Target, a bacterial rhodanese domain-containing protein: MKKHNPGFEQLCEAARQNVHEVSVRQVKEMMDKGTIPLVLDVREESEFQKDHIPGAKHLGRGVLERDIETVVPDKATPLVLYCGGGYRSALAAESIQKMGYTNVLSMDGGYRGWNEANYPLVKE

Starting nanobody (VHH): EVQLVESGGGLVQPGGSLRLSCAASGFNFELKEMSWVRQAPGKGLEWVATILGLLDLKDYVDSVKGRFTISRDNAKKSLYLQMNSLRAEDTAVYYCAKGSSDYESSASRGQGTLVTVSS

Predicted starting complex, target first:
Amino acid sequence: MKKHNPGFEQLCEAARQNVHEVSVRQVKEMMDKGTIPLVLDVREESEFQKDHIPGAKHLGRGVLERDIETVVPDKATPLVLYCGGGYRSALAAESIQKMGYTNVLSMDGGYRGWNEANYPLVKE
Amino acid sequence: EVQLVESGGGLVQPGGSLRLSCAASGFNFELKEMSWVRQAPGKGLEWVATILGLLDLKDYVDSVKGRFTISRDNAKKSLYLQMNSLRAEDTAVYYCAKGSSDYESSASRGQGTLVTVSS
């Protein structure tokens, strides 16, 4: 899980150059202050069902571009996207920026960073 | 290659002010969360302040709130820390860091600038 195939790494590192990123710590701080943006969990449904960041809405990468305009019709809505570690969410953020979403952050560290910091998780 | 170069440190009396600067290169500065961290003599690294590239969000450790202001100039790829009402406890080497959680890595911060607050 920590080591990725080279083509995937290349693709994701290129995407990271074109997206805004936010640390796990800063997202937790926004949550504590009650200023957290809408959080989208772009992992697979089974990952989300096990547990996820409190308040996160599931919108898996496989349907993201198809469904995001229905789920988040206002393209200026501030969004935090997360996945397992920050790679899938960087791809997701880059993709929806092309669709006109202007306030998108990818959380670097993802679910694993959040869990390693012992931050709260829920099954909602 | 990420490069961060801090400047603006010096000797200042309690109650005084300093402005720290950090010149950044080798990455898309405007897209990244940036932080100031500090290391007091004989102590570990302490996070001081963070500023996002998006959403105009700033955050500070409690001990500096109301006295320090973090800012950035994306066109100049520069990060700043305005330090007012300085106290002896603020004496430290101050580092500019890319991100807020990876500052323990020397590859993610500069060489630092020394701030000494003393009578």

The site spanned target residues 16 to 33, where a loop and a short strand (E21 to S23) connect two helices, plus a neighbouring patch around N103 and L105. The nanobody approached it mainly through CDR1 and CDR2. Numbering is sequential along each chain rather than by an antibody scheme.

All structures and outcomes here were computed predictions, not laboratory measurements. Each mutant was made from, and compared with, the best nanobody so far, called the template.

## L52Q

L52 in CDR2 rested against target V22 and Q26. Predicted binding under L52Q was impaired, and leucine stayed. The mutant could not be placed reliably, but a polar amide may be a poor substitute for leucine beside a valine.

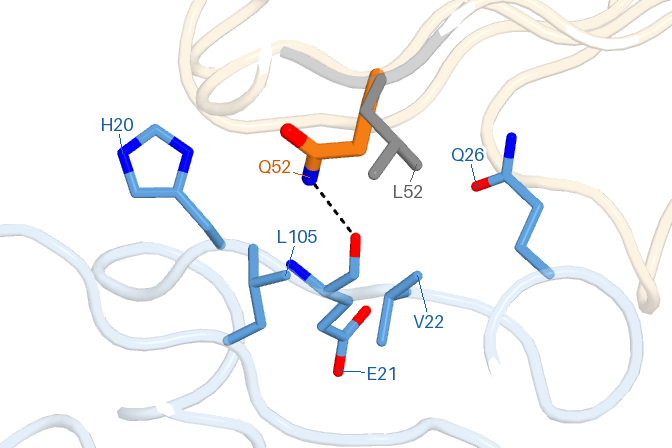
L52Q near target H20, E21, V22, Q26 and L105, with the old side chain gray, the new one orange and target residues blue. In every panel, a dashed line is a polar contact in that particular model; only those that persist from model to model count as bonds in the text.

## L57Y

L57 in CDR2 lay against M30 on a target helix. In short, the prediction for L57Y was far better, and it became the template. Y57 kept that contact, and also touched and hydrogen-bonded to target Q26. Binder K32, E33 and L52 gained packing too, so the larger ring probably helped seat the wider interface.

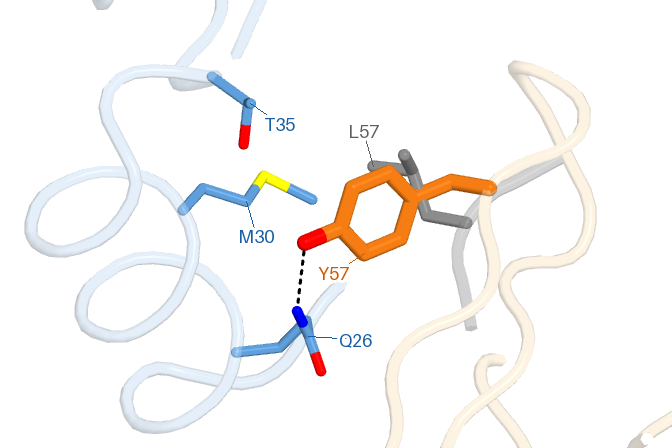
L57Y with target Q26, M30 and T35.

## L31K

L31 in CDR1 lay along target N18, V19 and H20, and its backbone hydrogen-bonded to that of target E21. By the model's reckoning, L31K was about as good a binder as the template, which was retained. K31 made the same contacts, suggesting that lysine's long aliphatic stem could stand in for leucine.

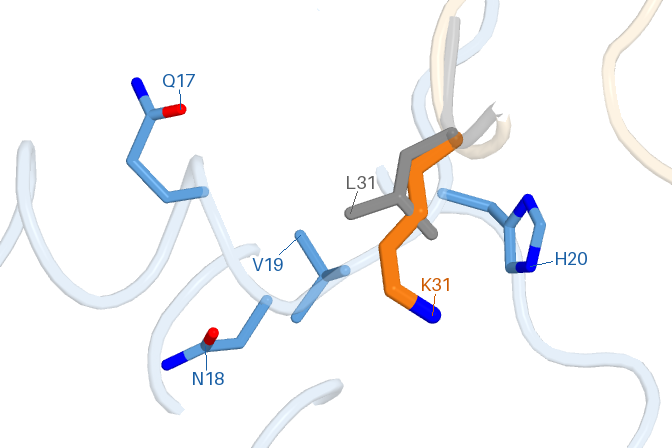
L31K with target Q17, N18, V19 and H20.

## E33T

E33 in CDR1 hydrogen-bonded to both the backbone and side chain of target S23, and packed against S23 and Q26. E33T performed far worse than the template in the prediction and was dropped. The pose shifted, T33 bonded to the backbone of target E21 instead, and binder L31 lost its own bond there. Threonine was probably too short to replace the carboxylate's grip.

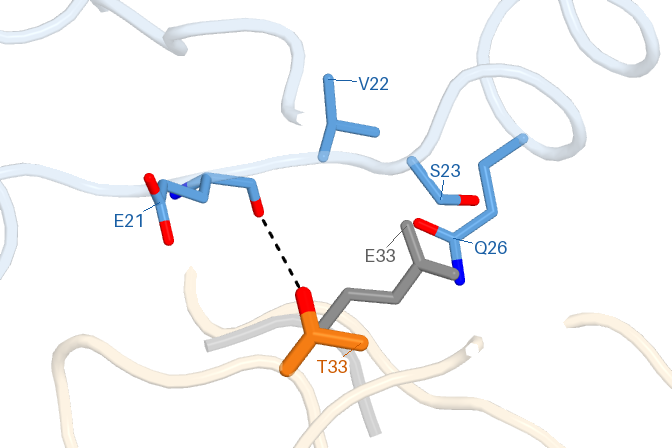
E33T with target E21, V22, S23 and Q26.

## K32R

K32 in CDR1 formed a salt bridge with target E21 and a hydrogen bond to the backbone of target R16. Modelled binding improved under K32R, which was carried forward. R32 kept both interactions and added a bond to the backbone of target V19. The guanidinium group's extra donors apparently outweighed its closeness to the positive charge of target R16.

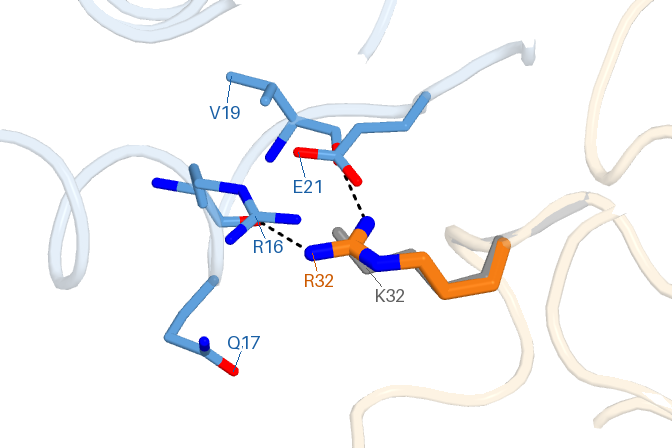
K32R with target R16, Q17, V19 and E21.

## L54Y

L54 in CDR2 nestled among target H20, N103, V104 and L105. The computed verdict on L54Y was far worse, so the template stood. No dependable pose emerged to explain this, though the rigid ring may not have fitted where leucine did.

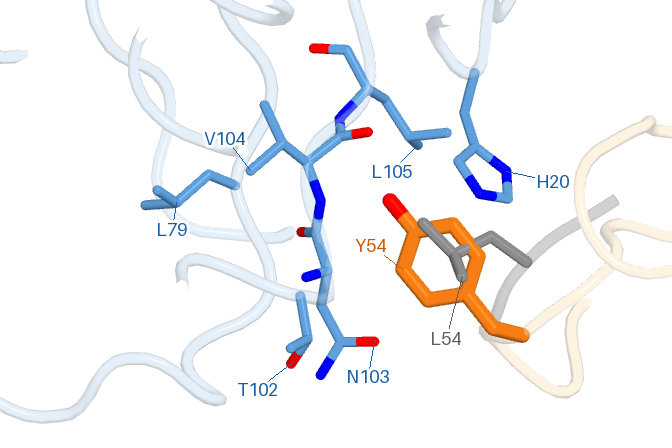
L54Y with target H20, L79 and T102 to L105.

## S101V

S101 in CDR3 only grazed target S23. The model rated S101V about level with the template, and it was not kept. V101 found no lasting partner, which suggested that this position contributed little.

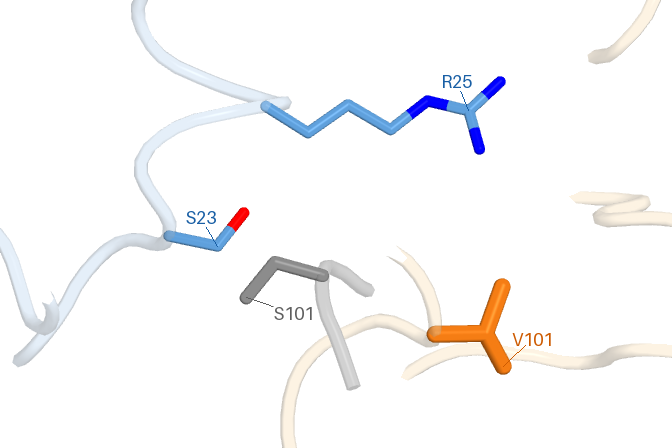
S101V with target S23 and R25.

## L54R/D59P/S100G

L54 occupied the patch between target H20 and L105. D59 in CDR2 formed a salt bridge with target K33 near the like-charged E29, and S100 in CDR3 hydrogen-bonded to target S23. The triple mutant was predicted to perform worse than the template and was set aside.

R54 hydrogen-bonded to target H20, Q97 and the backbones of T102 and V104, while P59 and G100 made only glancing contact. Binder Y57 lost its hold on target Q26. The new polar bonds seemingly did not repay the losses, but no single mutation could be blamed.

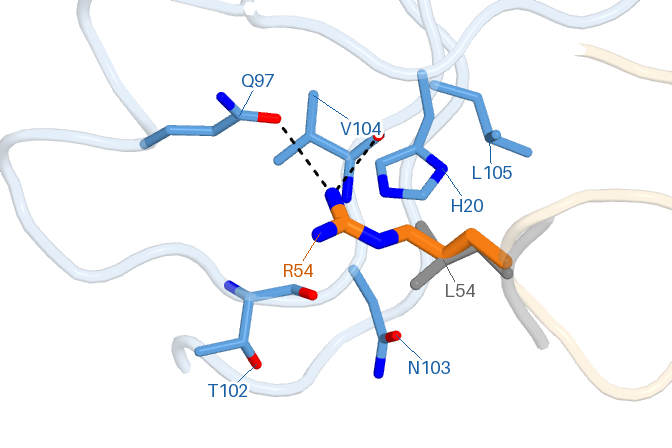
L54R with target H20, Q97 and T102 to L105.

## L31I/S100T/S101R

L31 lined target N18 to H20 and paired with the E21 backbone, while binder S100 bonded to target S23 and S101 brushed it. Predicted binding under these mutations was severely impaired, and none was kept.

I31 still packed along the target but lacked the backbone bond. T100 touched the target strand and bonded to target D108, which R101 scarcely reached. Binder R32 and E33 both lost packing, so the changes together may have unsettled CDR1.

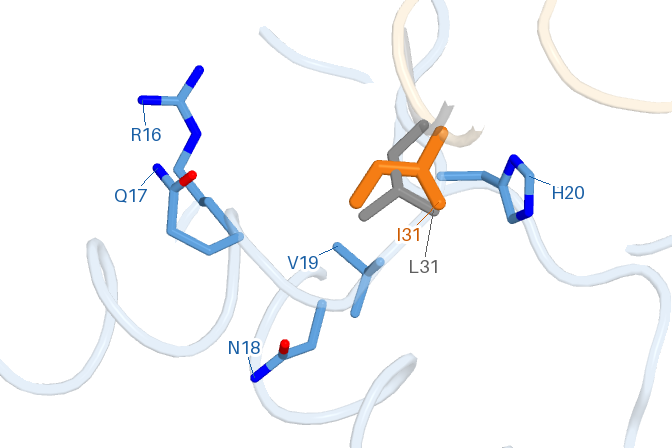
L31I with target R16 to H20.

## L52I/L55D/Y57K

In CDR2, L52 touched target V22 and M30, L55 covered target P78, N103 and L105, and Y57 engaged target Q26 and M30. Put briefly, the predicted result was far worse, and the template was unchanged. The model found no convincing placement. Putting two charges onto largely nonpolar surface was a plausible cause, although the mutations were not tried separately.

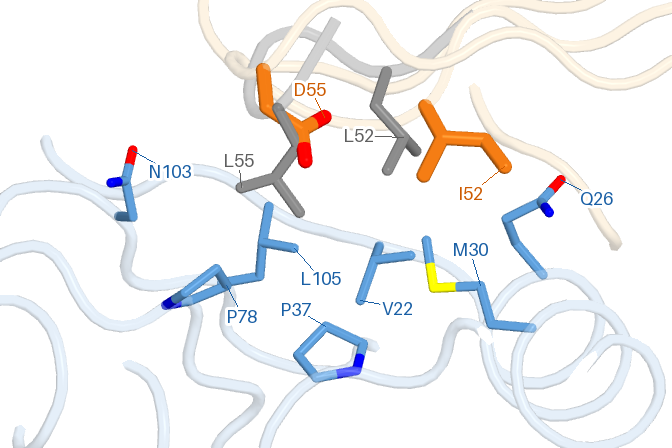
L52I and L55D, laid onto the template's pose, with target V22, Q26, M30, P37, P78, N103 and L105.

## N28H/G53S/D59Q

N28 in CDR1 hydrogen-bonded to the backbone of target Q17. In CDR2, G53 skimmed target H20 and D59 paired with target K33 near E29. By the model's estimate, this mutant was a stronger binder than the template, and replaced it.

H28 packed against target Q17, S53 hydrogen-bonded to target H20, and Q59 made only slight contact. The serine hydroxyl may have helped by supplying a bond that glycine had not, but its effect was not isolated. Binder Y57 lost its contacts with target Q26, so those appeared dispensable.

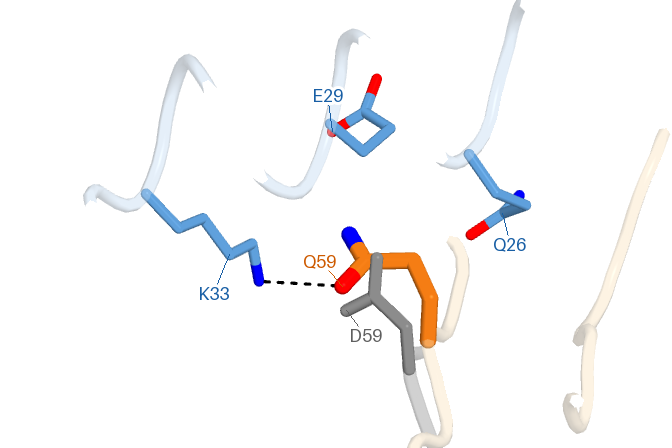
D59Q with target Q26, E29 and K33.

## L31R/R32F/S100T

L31 lay along target N18 to H20, R32 held target E21 and the R16 and V19 backbones, and S100 by now only brushed target S23. In the model, this mutant fared far worse than the template and was discarded.

R31 kept its backbone bond to target E21 but lost H20, and T100 touched target D108. F32 hardly reached the target. Losing arginine's salt bridge and hydrogen bonds was the likeliest cause, though the other mutations may have contributed.

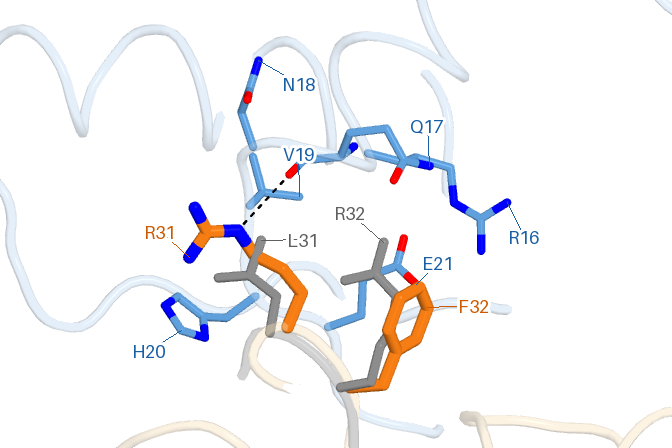
L31R and R32F with target R16 to E21.

## E33Y

E33 still hydrogen-bonded to target S23 and leaned on Q26. Computed binding under E33Y was greatly impaired, so glutamate remained. Y33 spread over target E21, V22, S23 and Q26 and bonded to D108, but the S23 hydrogen bonds vanished, as did the backbone bond of binder L31. As with threonine, new contacts apparently could not replace that network.

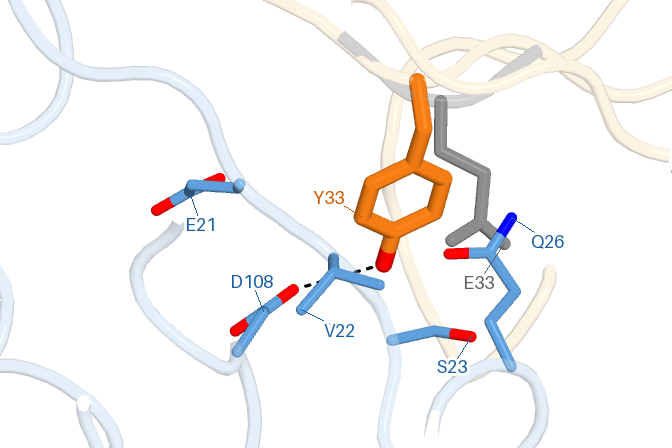
E33Y with target E21, V22, S23, Q26 and D108.

## Q59D

Q59 sat at the fringe of target Q26, E29 and K33. In a word, the prediction for Q59D was neutral, and glutamine stayed. D59 regained the salt bridge to target K33, perhaps offset by repulsion from target E29. This reversion suggested that the earlier triple mutant owed its gain to N28H, G53S or both.

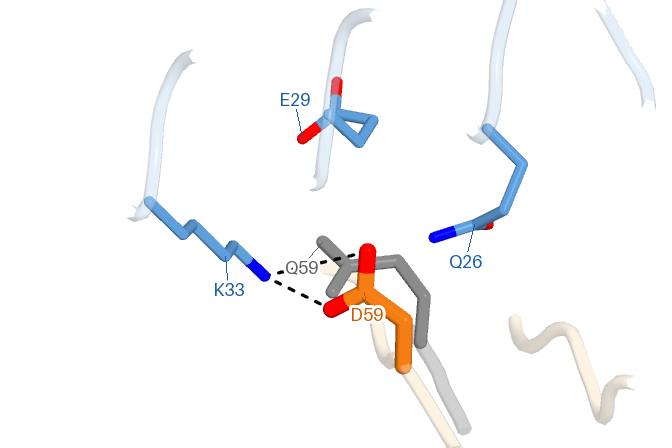
Q59D with target Q26, E29 and K33.

## Y103Q

Binder Y103 in CDR3 had no consistent contact with the target. The model judged Y103Q roughly as good a binder as the template, and it was not adopted. Q103 made no lasting contact either, as expected of a position outside the interface.

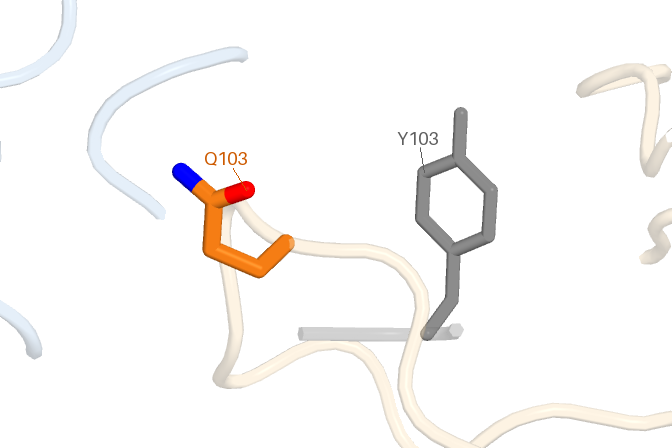
Y103Q, with the template laid onto the mutant's pose and no target residue near enough to draw.

## The design and its interface

The best design overall carried N28H/K32R/G53S/L57Y/D59Q. It had a confidently modelled interface and was predicted to bind far better than the starting nanobody.

Its sequence: EVQLVESGGGLVQPGGSLRLSCAASGFHFELREMSWVRQAPGKGLEWVATILSLLDYKQYVDSVKGRFTISRDNAKKSLYLQMNSLRAEDTAVYYCAKGSSDYESSASRGQGTLVTVSS

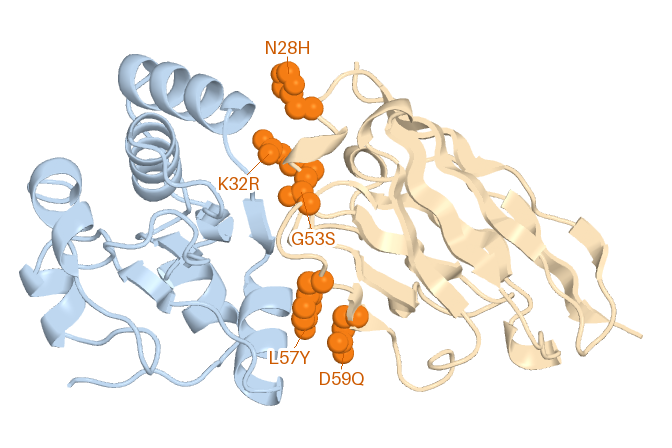
The whole final complex, with the target pale blue, the binder pale orange and side chains that differ from the start as orange spheres.

The predictions favored a binder whose CDR1 made precise polar contacts along the target strand. That meant glutamate at 33 for target S23, arginine at 32 for target E21 and the nearby backbone, and leucine or lysine at 31 with its backbone bond intact. In CDR2 they favored nonpolar packing, with leucines at 52, 54 and 55 over the surface around target V22 and L105, and tyrosine at 57 against target M30. Histidine at 28 and serine at 53 were favored together, while binder positions 59, 101 and 103 tolerated the single mutations tried.

The predictions disfavored threonine or tyrosine at binder position 33, glutamine at 52 and tyrosine at 54. They also went against combinations that removed the positive charge at 32, placed threonine at 100 or put charges on the nonpolar face of CDR2.